Client: The target is YhjD, with this sequence: MTRLSRIQLQMMEQAIFLPMVISILNRDLAHLKEHQPFKLNEPYIQLVTFTLKEAQKELYQLKQDLRKEKMKVQQIEHDEGFTTYLFVMDGYEEKHKYFNPRIRHRVEELLTYYFLHQEK

The starting binder is this nanobody: QVQLQESGGGLVQPGGSLRLSCAASGSGFSGMTAGWYRQDPGKGRELVALIGSNGSTDYAGSVKGRFTISRDNAKNTVYLEMSSLKPEDTAVYYCNAERYVSPRYLEDFWGQGTQVTVSS

Structure prediction before any mutation:
Amino acid sequence: MTRLSRIQLQMMEQAIFLPMVISILNRDLAHLKEHQPFKLNEPYIQLVTFTLKEAQKELYQLKQDLRKEKMKVQQIEHDEGFTTYLFVMDGYEEKHKYFNPRIRHRVEELLTYYFLHQEK
Amino acid sequence: QVQLQESGGGLVQPGGSLRLSCAASGSGFSGMTAGWYRQDPGKGRELVALIGSNGSTDYAGSVKGRFTISRDNAKNTVYLEMSSLKPEDTAVYYCNAERYVSPRYLEDFWGQGTQVTVSS
């Protein structure tokens, strides 16, 4: 059971997943530029570049909001099956243990969201 | 807006098999990550299996090789095929589906649960 509100919990979780999305996008962008694996590469490079910029803007805003709420997330344990995070809020801590494939699916869904719901 | 309903639970002897179904009503189910969780009284829900919108699957170590998750998007249904059942598989099994609907909000849905009892 958690003492965090739904909104607070989602902010903490996004502090986990959004940096992973950004890391993946940076890696994918470097791969696209170096290897050019498609017949027409520039549209994919532009898509990834734009998506990366959007994710970075959201992370910046998220970090500001977390600071205002005196919240932070810290990875404290990691093994083959699970990763444990410490959710810290002004004067309060909770441990949250995540099944690693669930993290991957969450990151995939978030990346899918960004690719399919581009702001114009 | 998505409603999930589980079925297929029951009493079975050790070594037996069961097939759980999770029927979704509403729109958008095919774009969601779905999963099966289970829960003993007084404990938190334990992840059993996940299936992404792209069909990728993952299993908890305790069920790998014995359980198979699958989906039929034409029927808006997710299945859990359980074989070689053990007494420790006894639990209420819950279906879950989730997706991002904004950069910060993961929309999720849960069924009411179906009891699986493995008893010698």
């Amino acid at each position: 059971m958690t003492r965090l509100s739904r909104i607070q919990l989602q902010m903490m979780e996004q502090a986990i997943f959004l940096p992973m999305v950004i890391s993946i996008l940076n890696r994918d962008l470097a791969h696209l530029k170096e290897h050019q694996p498609f017949k027409l590469n520039e549209p994919y490079i532009q898509l990834v570049t734009f998506t990366l910029k959007e994710a970075q803007k959201e992370l910046y805003q998220l970090k500001q909001d977390l600071r205002k709420e005196k919240m932070k997330v810290q990875q404290i344990e990691h093994d083959e099956g699970f990763t444990t995070y410490l959710f810290v809020m002004d004067g309060y801590e909770e441990k949250h243990k995540y099944f690693n494939p669930r993290i991957r699916h969450r990151v995939e869904e978030l990346l899918t969201y960004y690719f399919l719901h581009q702001e114009k | 807006q998505v409603q999930l309903q589980e079925s297929g639970g029951g009493l079975v002897q050790p070594g037996g098999s069961l097939r759980l179904s999770c029927a979704a009503s509403g729109s958008g189910f095919s774009g969601m990550t779905a999963g099966w969780y289970r829960q003993d009284p007084g404990k938190g829900r334990e992840l059993v299996a996940l299936i992404g919108s792209n069909g990728s699957t993952d299993y908890a170590g305790s069920v790998k090789g014995r359980f198979t998750i699958s989906r039929d998007n034409a029927k808006n249904t997710v299945y859990l095929e359980m074989s070689s059942l053990k007494p420790e598989d006894t639990a209420v099994y819950y279906c879950n589906a989730e997706r991002y609907v904004s950069p910060r909000y993961l929309e999720d849905f849960w069924g009411q649960g179906t009891q699986v009892t493995v008893s010698s």

Where does it sit?

Consultant: On a mostly helical site. Target Q14, L110 and Y113 meet CDR3, whose tip reaches the acidic E58 and D65. The target stretch from F99 to E109, rich in charges, faces CDR1, CDR2 and part of the framework. Numbering is sequential along each chain, and both chains have an R104. All structures and binding outcomes here are computed predictions, not measurements.

Client: What does the opening round, E98->R in CDR3, do?

Consultant: It comes out behind the start in the prediction. Binder E98 forms a salt bridge with target R106. Arginine pairs with target E109 instead, but brings positive charge close to target R102 and R106, which probably costs more than it gains.

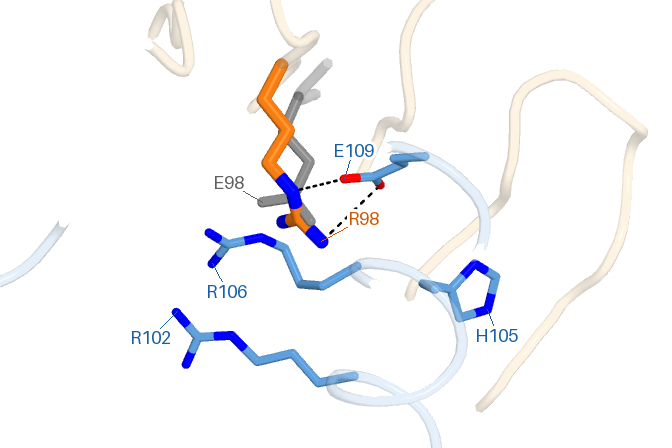
E98->R near target R102, H105, R106 and E109, with the old side chain gray, the new one orange and target residues blue. Only one of the repeated predictions is pictured each time, with dashes for its possible hydrogen bonds; the discussion ignores those that don't recur across predictions.

Client: How about S102->L with R104->Y, both in CDR3?

Consultant: That pair underperforms badly in silico. Binder R104 has salt bridges to target E58 and D65. Tyrosine rests against target M11, Q14 and L62 but cannot pair charges, and binder Y100 loses hold of Q14. Position 102 only grazes target Y113 either way, so the lost bridges are the likelier cause.

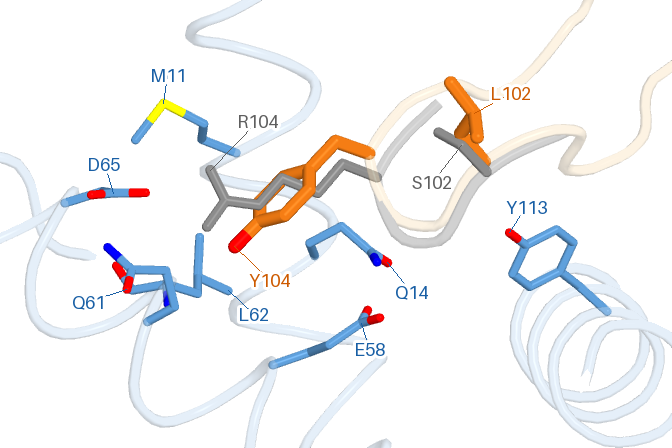
R104->Y and S102->L with target M11, Q14, E58, L62, D65 and Y113.

Client: And S102->R with R104->W?

Consultant: The result is a poorer predicted binder. Tryptophan lies against target Q14, giving up the same bridges. The new arginine at 102 only brushes target Y113, so it apparently cannot stand in for the old one.

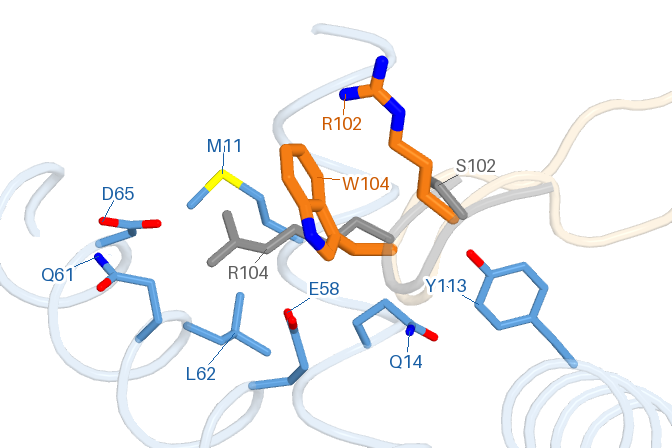
R104->W and S102->R with target Q14, E58, L62, D65 and Y113.

Client: What about V101->I in CDR3?

Consultant: The prediction is essentially unchanged, so the starting design remains the current lead. Both side chains just skim target Y113, leaving the extra methyl group little to do.

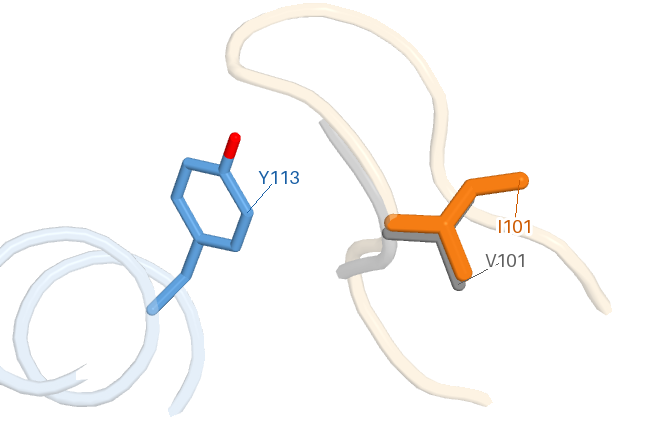
V101->I beside target Y113.

Client: What happens with N54->L in CDR2 and S102->T?

Consultant: They come out ahead in the prediction and become the current lead. Position 54 shifts its faint contact from target E108 to T112, while 102 stays marginal. Nearby, binder S53 gains hydrogen bonds to target E109, and binder S56 to E108. CDR2 may be settling more snugly, though neither substitution can be credited alone.

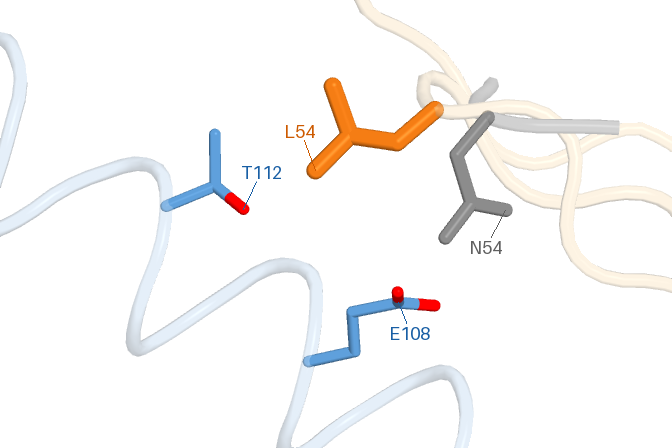
N54->L with target E108 and T112.

Client: Next, T57->K in CDR2 with L106->E in CDR3?

Consultant: This is computed to be unfavorable. Binder L106 leans on target R106 and bonds through its backbone to target R6 and Q10. Glutamate bridges to R106, but loses the Q10 bond and approaches the like-charged target E13. Position 57 stays peripheral, and binder Y100 loses its bond to target Q14. Those losses may outweigh the new bridge.

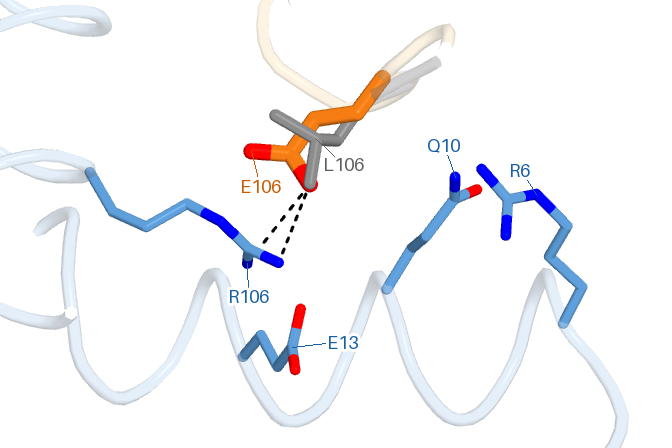
L106->E with target R6, Q10, E13 and R106.

Client: How does T33->A in CDR1 fare?

Consultant: It outperforms the current lead in silico and replaces it. Threonine hydrogen-bonds to target E109, whereas alanine simply rests against it. Binder L54 now packs against target T112, although binder D58 loses a bond to target H105. Perhaps the smaller side chain eases the fit, and the hydroxyl is dispensable with binder S53 already engaging E109.

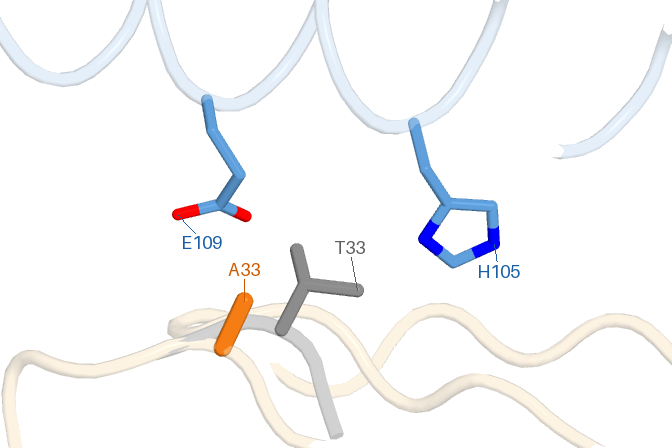
T33->A with target H105 and E109.

Client: What of Y100->E with R104->Q in CDR3?

Consultant: They fall far behind in the prediction, with no reliable bound arrangement. In the current lead, binder Y100 nestles among target Q14, E109, L110 and Y113. Replacing that ring with an acid near E109, while neutralizing binder R104, plausibly removes both CDR3 anchors.

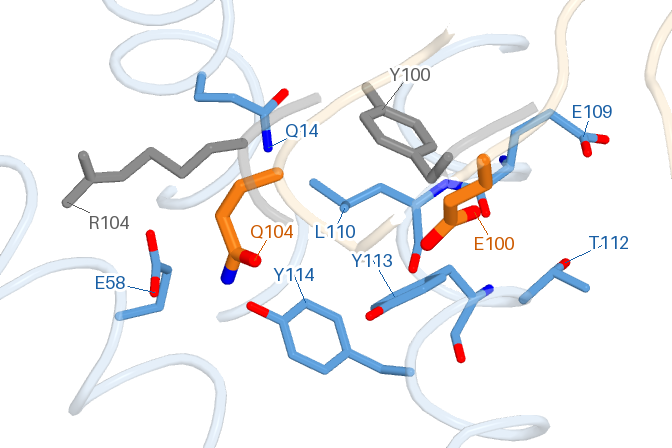
Y100->E and R104->Q, laid onto the earlier design's pose, with target Q14, E58, E109, L110 and Y113.

Client: And S53->R in CDR2 with L106->P?

Consultant: Predicted binding is much poorer, and the nanobody's placement is too uncertain to read new contacts. Arginine removes the hydroxyl that bonds to target E109. Proline lacks a backbone NH and could disrupt the bonds to target R6 and Q10. Either might be responsible.

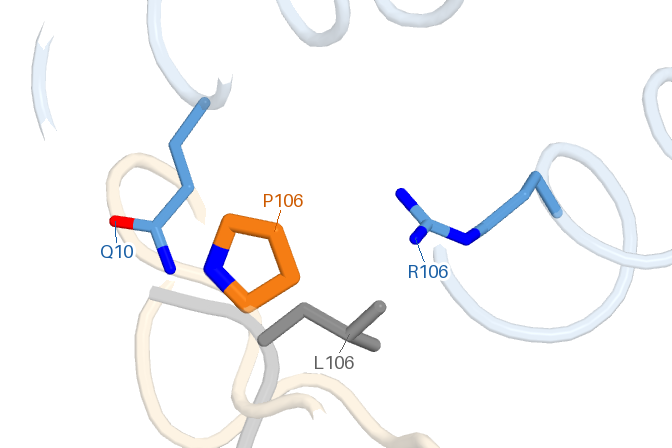
L106->P with target Q10 and R106.

Client: What does D58->L in CDR2 do alongside Y100->W?

Consultant: The pair runs level in silico and is not kept. Leucine gives up the salt bridge to target R104 but lies against target P101 and H105. Tryptophan fills tyrosine's place, also reaches target F17, and bonds to the backbone of target R106 while losing the Q14 bond. Both may be tolerated, or a gain may mask a loss.

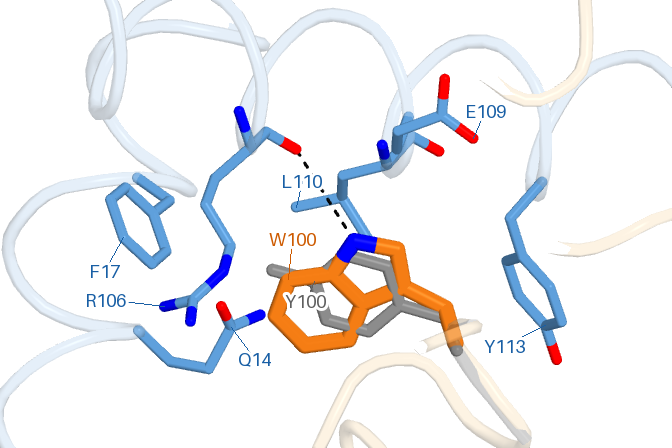
Y100->W with target Q14, F17, R106, E109, L110 and Y113.

Client: What about D108->T in CDR3?

Consultant: It makes no real computed difference, and the current lead stands. The salt bridge to target R6 dwindles to a glancing contact, suggesting that it contributes little.

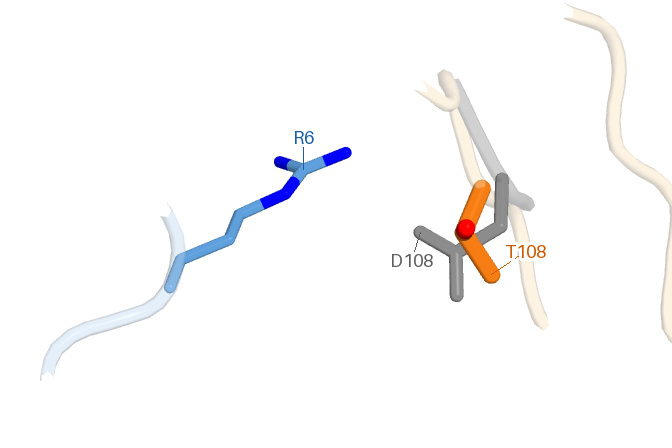
D108->T beside target R6.

Client: And D108->T together with S56->R in CDR2?

Consultant: This combination is computed to be favorable and becomes the current lead. Serine's hydrogen bond to target E108 gives way to a salt bridge, and the long arginine lies along target H105 and E108, despite the like charge of target R104 nearby. Binder D58 regains its bond to H105, while T108 has no lasting contact. Since D108->T alone is neutral, S56->R probably supplies the gain.

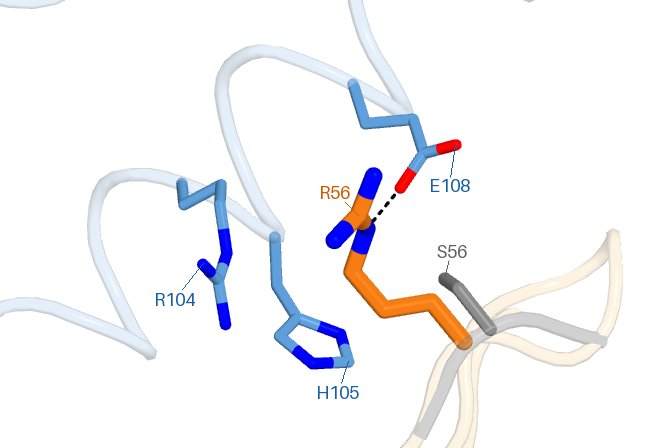
S56->R with target R104, H105 and E108.

Client: How do Y100->F and Y105->G in CDR3 compare?

Consultant: They underperform in silico. Phenylalanine keeps the packing against target E109, L110 and Y113 but has no hydroxyl to bond with Q14. Position 105 hardly meets target Q10 before or after, yet glycine may loosen the loop, as binder L106 loses its backbone bond to Q10. The two effects cannot be separated.

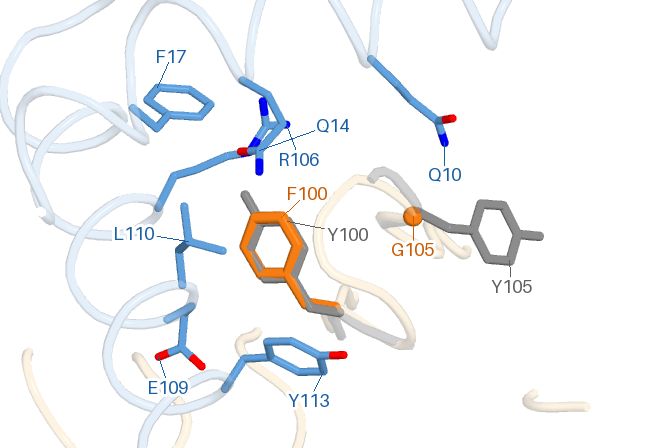
Y100->F and Y105->G with target Q10, Q14, E109, L110 and Y113.

Client: What does S53->F do?

Consultant: It comes out behind in the prediction. The ring finds target T112, but both the side-chain and backbone hydrogen bonds to target E109 disappear. A small polar residue seems to suit that carboxylate better.

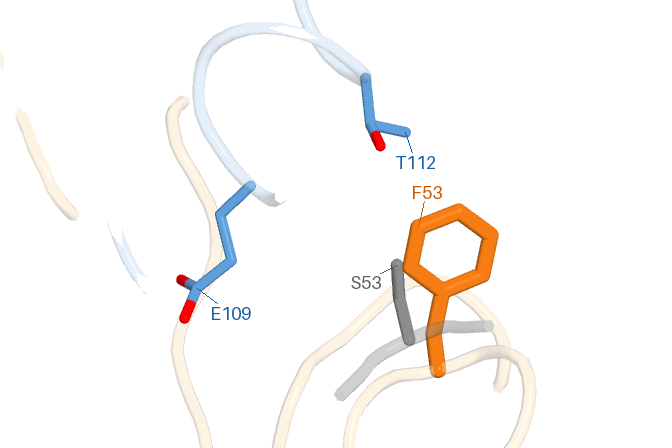
S53->F with target E109 and T112.

Client: And D58->A with L106->D?

Consultant: Together they make a poorer predicted binder. Alanine surrenders the bridge to target R104 and the bond and packing with H105. Aspartate at 106 trades leucine's packing for bridges to target R6 and R106, evidently without a net gain. Leucine at 58 at least lies against H105, so alanine may be too small, though 106 could share the blame.

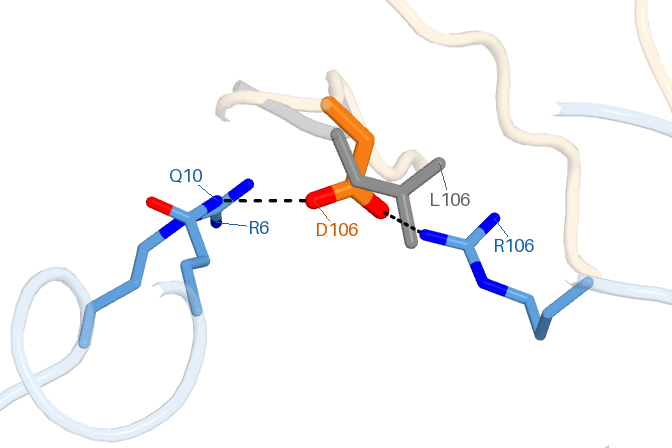
L106->D with target R6, Q10 and R106.

Client: What about Y100->A with R104->Y?

Consultant: That is computed to be strongly unfavorable, and no dependable complex emerges. Alanine cannot fill the space beside target L110 and Y113, and tyrosine has no charge for E58 and D65. Again, both likely anchors go at once.

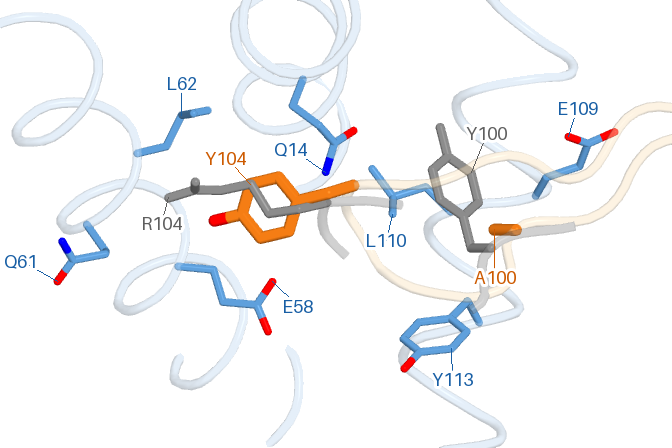
Y100->A and R104->Y with target Q14, E58, L62, E109, L110 and Y113.

Client: Which design is best overall?

Consultant: The one carrying T33->A, N54->L, S56->R, S102->T and D108->T. It comes out far ahead of the start in the prediction, with a confidently modeled interface.

Its sequence is: QVQLQESGGGLVQPGGSLRLSCAASGSGFSGMAAGWYRQDPGKGRELVALIGSLGRTDYAGSVKGRFTISRDNAKNTVYLEMSSLKPEDTAVYYCNAERYVTPRYLETFWGQGTQVTVSS

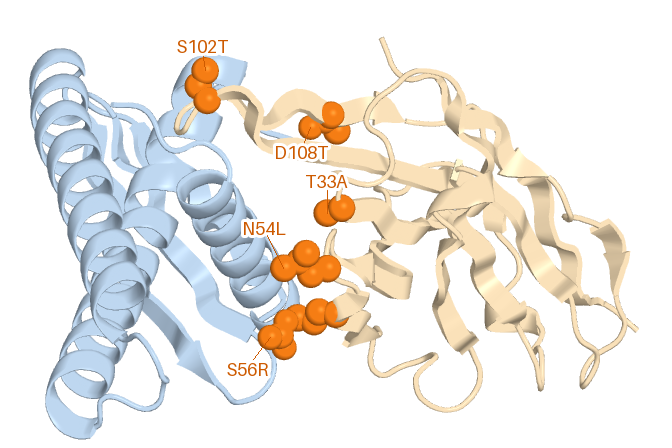
The whole final complex, with the target pale blue, the binder pale orange and the side chains that differ from the start as orange spheres.

Client: So what does this target want from a binder?

Consultant: In CDR3, the predictions favor an aromatic able to hydrogen-bond at 100, against target L110 and Y113, and arginine at 104 for target E58 and D65. They also favor glutamate at 98, facing target R102 and R106, and leucine at 106. These preferences at 100, 104 and 106 rest on paired substitutions.

Elsewhere they favor alanine at 33 and serine at 53 beside target E109, arginine at 56 for target E108, and aspartate or possibly leucine at 58 by target H105. Binder Y37, L47 and L50 provide contacts around target F99, R102 and H105, but are never varied. Positions 101 and 108 tolerate the changes tried.

The predictions argue against positive charge at 98, bulk at 53, acids or proline at 106, and losing the ring at 100 or the charge at 104. A new salt bridge appears most useful when it preserves the packing and hydrogen bonds around it.